The target was a MarR family transcriptional regulator from Holdemania.

Target sequence: MNKPFCILFSRAYRAQTAQIRPRMADQGISMGQPKILHLLTRSSRTQVELARACDIEPATVSKILDLMEQAGMIERVRSDKDRRSIQVQITEFGAQQHAKMSEIHAEVEALALEGFSAEEREQFINYIQRMTDNLRGEKTAAEGENRV

Starting binder: LKELKKRVMDESFAAQEAMNELFARKGELSEEEYERQHKAIKDRIVLLENRIEELSMLIAAEAAAQ

Predicted starting complex, target first:
Amino acid sequence: MNKPFCILFSRAYRAQTAQIRPRMADQGISMGQPKILHLLTRSSRTQVELARACDIEPATVSKILDLMEQAGMIERVRSDKDRRSIQVQITEFGAQQHAKMSEIHAEVEALALEGFSAEEREQFINYIQRMTDNLRGEKTAAEGENRV
Amino acid sequence: LKELKKRVMDESFAAQEAMNELFARKGELSEEEYERQHKAIKDRIVLLENRIEELSMLIAAEAAAQ
């Protein structure tokens, strides 16, 4: 008996998370930190910018940042352009933690895609991208031109 | 559900703080004791984060039903 798509998709997501979360926790990387680390590898950011980019409440971001600073992953510095503005920036240790995060993602991906050929892997990723675009409605609306 | 999620998040923050303190104290503990505490805190963090995700999904489902 075939299982509904939505059930299978939800199970795949949870299976991936079940592999990632223990590995992240083992390295001291907790929920919320991966996205913040990724953003900060690109540039320093204010706390308000981080809260908006992560779509989480400012009080929650503040607690996450406190823990990251305690661990030595980030630091807060005054901006040269706006001396009243506090910028969050990644430390050398934080960059190391980001690299460990990247290794964990690669390890879990290799596990998830074991036995896939290169062509199967590329096609699978393409299908996921197409599904995501359809659900967002952005490309479907542009391509259809009649989307209400 | 939102209040419960907040309480579980606070517990998760406390567990991560304990992990950070353990990392800072690594040289003060035997390797065996350090690894025992590390595993206990890691397991608790994983449990709490799984609960947060479950609560997030339930909150989203409740909002969609309204």

Every structure and outcome here was computed, and none has been tested in the lab.

The first candidate paired N20→H on the binder's first helix with E54→D on its second, and predicted affinity was lower. N20 had hydrogen-bonded to the target's Q70 and L67 backbone, whereas histidine only packed against G28 and A71. The binder's Q16 also lost its bond to the target's G28 backbone. D54 gained a salt bridge with the target's R14, but the lost bonds may have mattered more. The starting design remained the reference.

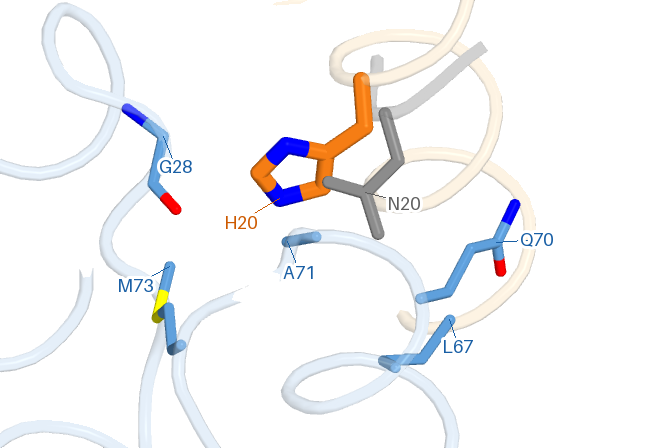
N20→H, with the old side chain in gray, the new one in orange, and target residues including G28, L67, Q70 and A71 in blue. In every panel, a dashed line is a polar contact in that particular model; the text goes by what most predictions agree on, which may be fewer bonds.

With Q16→V, on the first helix, computed binding went up. Valine gave up glutamine's hydrogen bond to the target's G28 backbone but still rested against S30 and L67. A compact, branched side chain probably filled this spot with less flexibility to lose. This candidate became the reference.

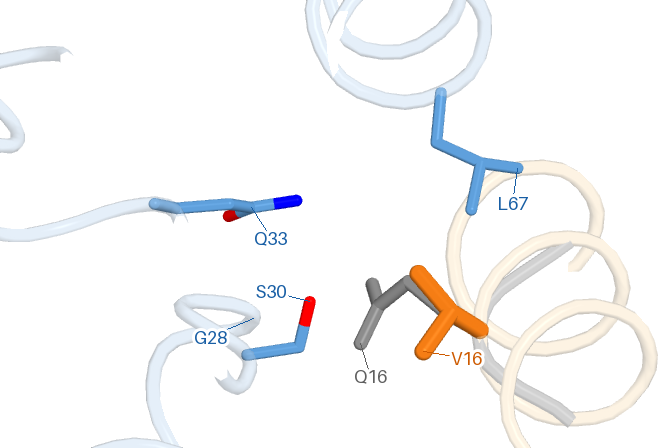
Q16→V beside target residues G28, S30 and L67.

N50→Y, on the second helix, made the binder much less likely to bind, by the model. Asparagine had hydrogen-bonded to the target's R21, while tyrosine merely leaned on it. Although new contacts appeared elsewhere, the binder's N20 lost its bonds to the target's L67 and Q70, suggesting that the ring disturbed the fit across both helices.

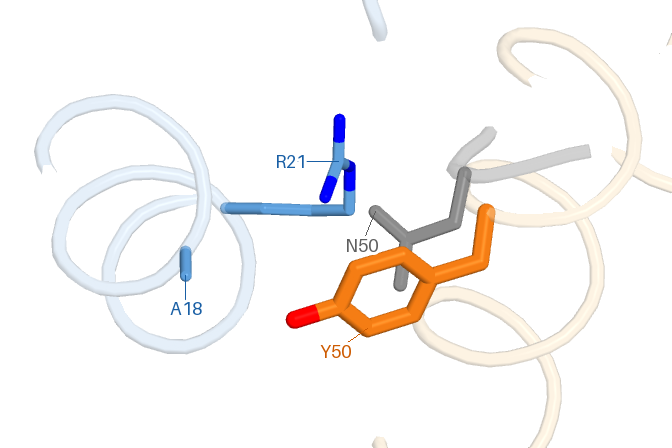
N50→Y near target residues A18 and R21.

Predicted affinity was far lower after F23→Y. This first-helix phenylalanine had lain against the target's Q27 and G28, where tyrosine found no stable contact. The binder's V16 and E53 also came away from the target's S30 and Y13, respectively. Perhaps the added hydroxyl did not fit and shifted the binder.

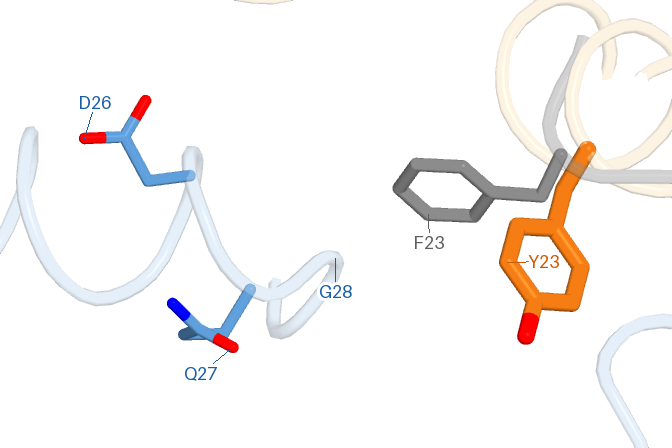
F23→Y with target residues D26, Q27 and G28.

The next candidate carried F13→L, also on the first helix, and computed binding went down sharply. Phenylalanine had spanned the target's K63, I64 and L67, but leucine no longer reached I64. Both are hydrophobic, so the ring's size and shape were probably what this patch needed.

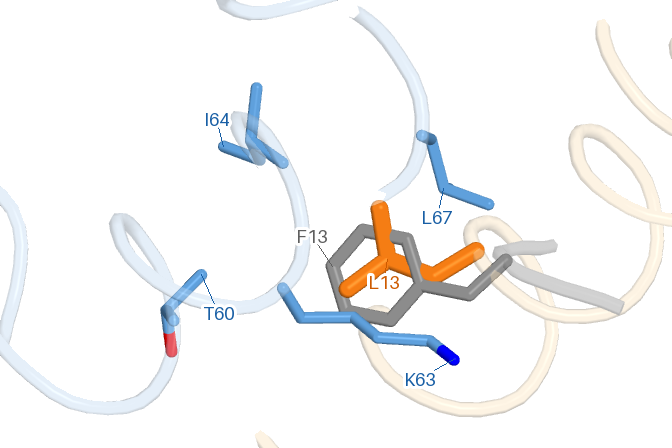
F13→L against target residues K63, I64 and L67.

E17→K and R25→A came together on the first helix, and predicted affinity was higher. Lysine packed on the target's L67 as glutamate had, and position 25 made no lasting contact before or after. The binder's D10 gained a salt bridge with the target's K63, which may have helped, though neither edit could be credited alone. Both were carried into the new reference.

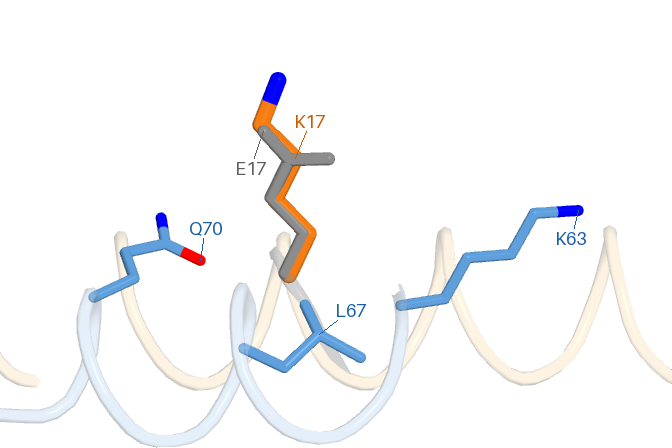
E17→K near target residues K63, L67 and Q70.

Combining K17→R with V46→L on the second helix sent computed binding down. Arginine kept lysine's contact with the target's L67, and leucine added A25 to valine's contacts with R21 and P22. The binder's K42 even gained a salt bridge with the target's D26, so the contacts did not explain the decline.

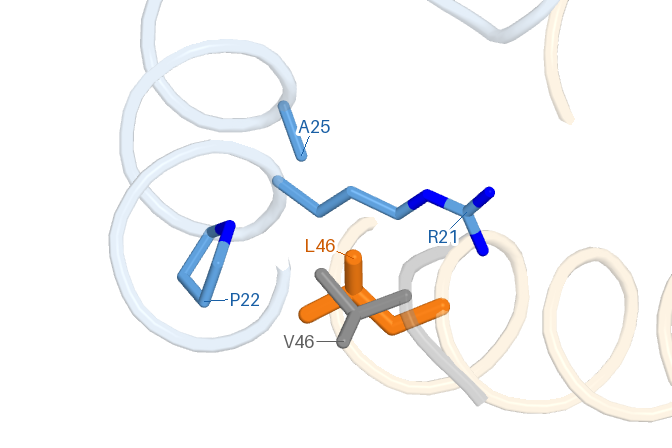
V46→L beside target residues R21, P22 and A25.

By the model, N20→I left the binder less likely to bind. Isoleucine packed against the target's L67, Q70 and A71, but its hydrocarbon side chain could not make asparagine's hydrogen bonds. Packing alone seemed a poor substitute for them.

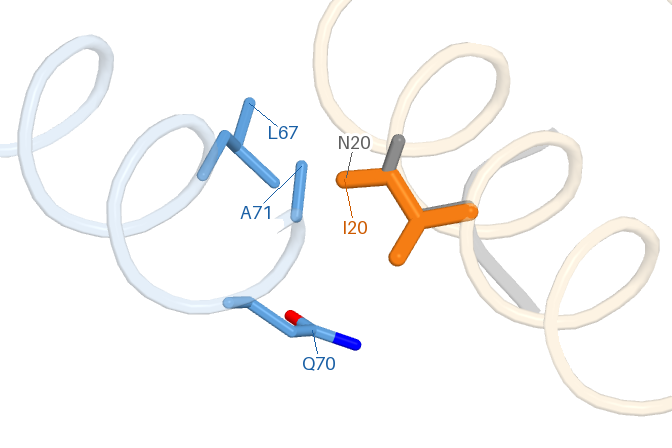
N20→I with target residues L67, Q70 and A71.

For M19→Y on the first helix together with V46→D, predicted affinity was much lower. M19 had only grazed the target's A25, while V46 had sat against R21 and P22. The candidate could not be placed reliably, so its contacts were unknown. A bulky ring at 19 or a charge replacing nonpolar packing at 46 could have been responsible.

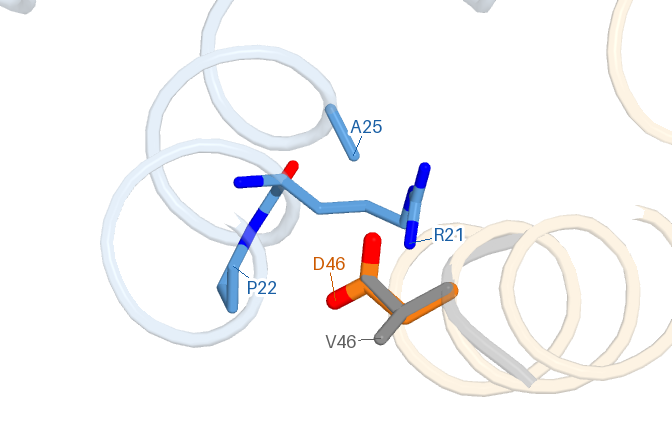
V46→D, laid onto the reference's pose, near target residues R21, P22 and A25.

Q37→R and E53→D, both on the second helix, left computed binding about level. Position 37 had no persistent contact either way. The shorter aspartate kept the salt bridge with the target's R21 but lost glutamate's hydrogen bond and packing with Y13, suggesting that those were dispensable here. The reference stayed as it was.

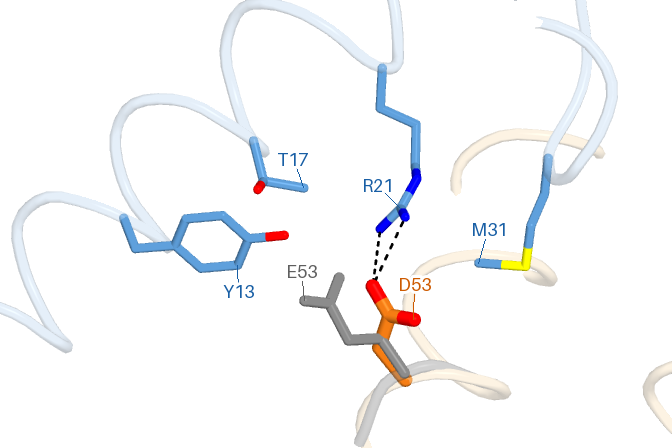
E53→D with target residues Y13, R21 and M31.

A candidate with N20→S and the second-helix edit H38→N was far less likely to bind, by the model. Serine touched the target's Q70 without forming asparagine's hydrogen bonds. At 38, histidine had packed on the target's D26 and bonded to its backbone, and asparagine did neither. Other contacts rearranged too, but weakening both of these polar anchors plausibly accounted for the drop.

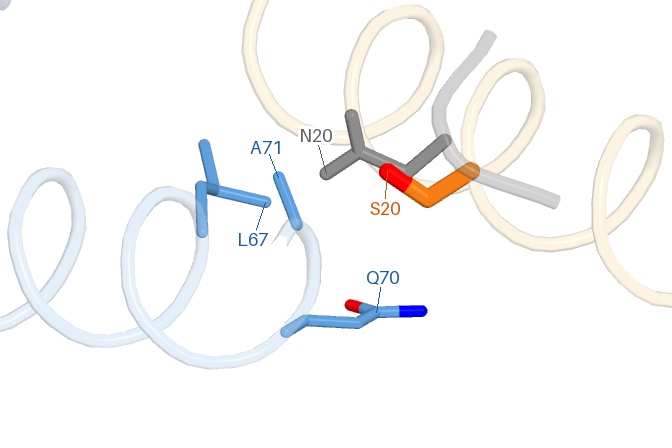
N20→S beside target residues L67, Q70 and A71.

F23→M made little difference to predicted affinity and was not kept. Phenylalanine had been resting on the target's G28, and methionine only brushed Q27 and G28. A ring was apparently not essential, and a flexible side chain may have adapted where tyrosine could not.

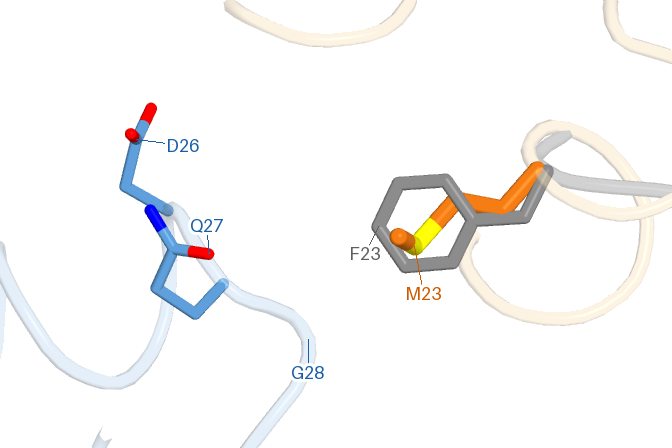
F23→M near target residues D26, Q27 and G28.

After V16→T, computed binding held roughly steady. Threonine, close to valine in shape, preserved the packing on the target's S30 and L67 and added a hydrogen bond to S30. Shape seemed to matter more here than polarity, and the reference kept valine.

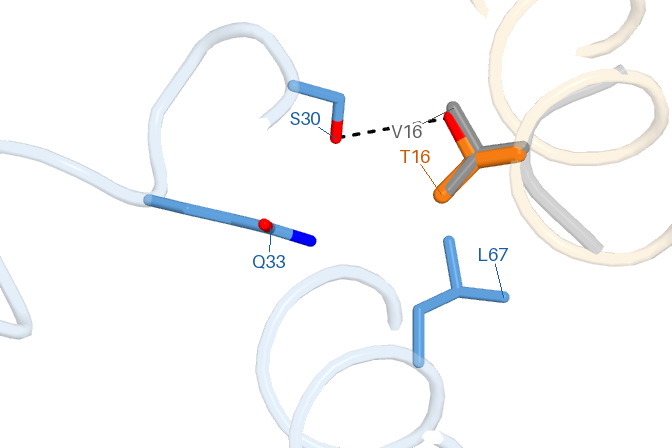
V16→T beside target residues S30, Q33 and L67.

Predicted affinity was lower with F23→W and N50→P. Tryptophan, like tyrosine, lost phenylalanine's contact with the target's G28. Proline touched the target's R21 without asparagine's hydrogen bond, and it also tends to distort helices. Either edit could have outweighed the contacts gained by the binder's K42 and E53.

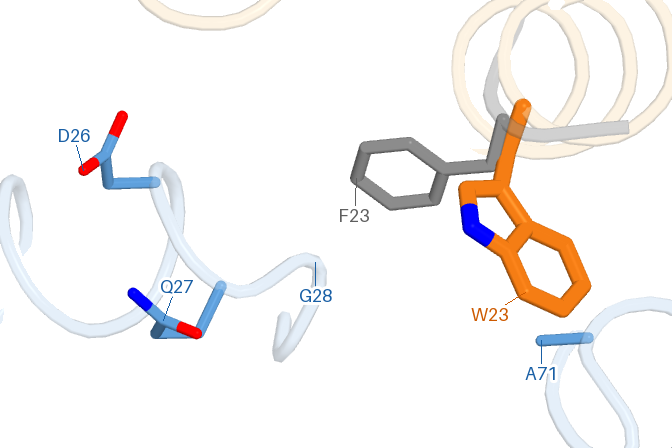
F23→W with target residues Q27, G28 and A71.

D10→Q, on the first helix, left the binder about as likely to bind, by the model, and was not adopted. Neutral glutamine lost the salt bridge with the target's K63. That bridge therefore seemed to contribute little, casting doubt on it as the reason for the gain with E17→K and R25→A.

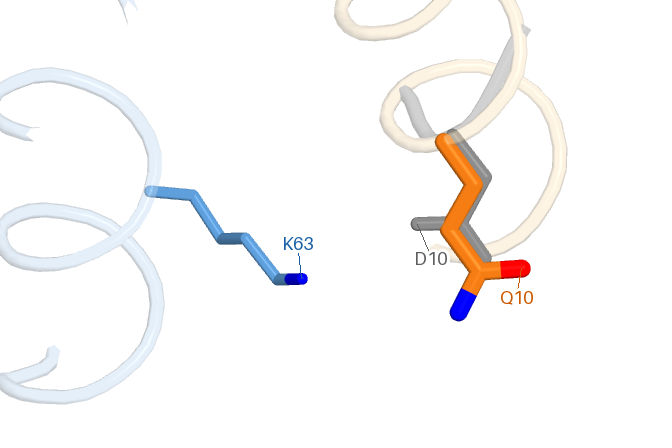
D10→Q near the target's K63.

Computed binding went down steeply with E49→H, on the second helix. Glutamate had formed a salt bridge with the target's R21 and a hydrogen bond to the M31 backbone. Histidine packed against R21, S30 and M31 but made neither interaction, and the binder's V46 slipped off R21. A negative charge able to link the arginine and that backbone was probably central to the fit.

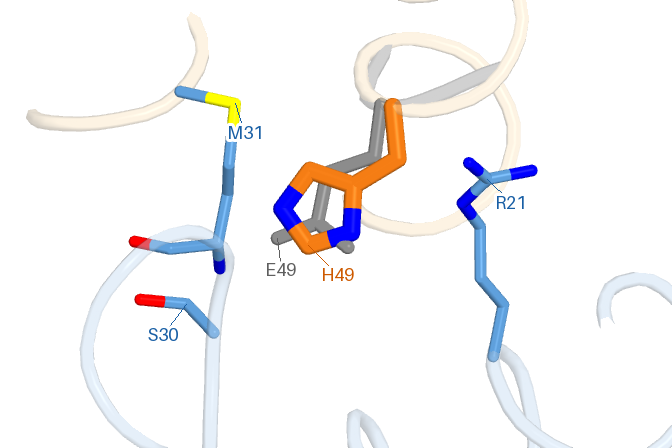
E49→H among target residues R21, S30 and M31.

The best design overall carried Q16→V, E17→K and R25→A. Its predicted affinity was far higher than that of the starting binder, and its interface was modelled with confidence.

Final binder: LKELKKRVMDESFAAVKAMNELFAAKGELSEEEYERQHKAIKDRIVLLENRIEELSMLIAAEAAAQ

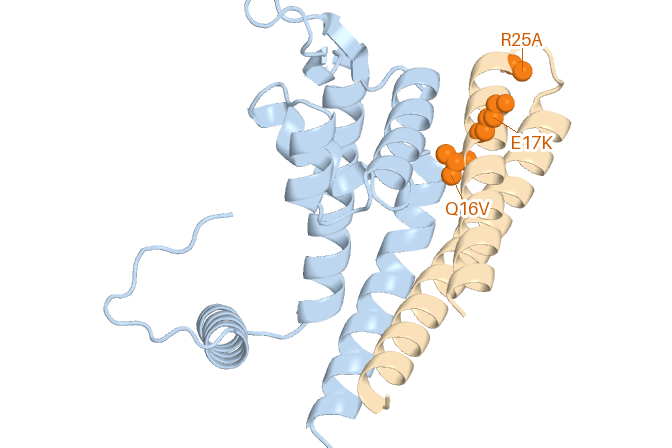
The final complex, with the target in pale blue, the binder in pale orange and the side chains that differ from the start as orange spheres.

On the binder's first helix, the predictions favored phenylalanine at 13 over the target's K63, I64 and L67, a small branched valine or threonine at 16 against S30 and L67, and asparagine at 20 bonding to Q70 and the L67 backbone. Position 23, beside the target's G28, accepted phenylalanine or methionine. K17 and A25 were favored as a pair in the binder, for unclear reasons.

On the second helix, they favored polar partners for the target's R21: glutamate at 49, asparagine at 50 and an acidic residue at 53. The binder's V46 against the target's R21 and P22, and its H38 against D26, also looked worth keeping, although they were only changed alongside other positions. The predictions argued against shrinking 13, placing larger aromatics at 23, and trading the polar interactions at 20, 49 or 50 for packing alone.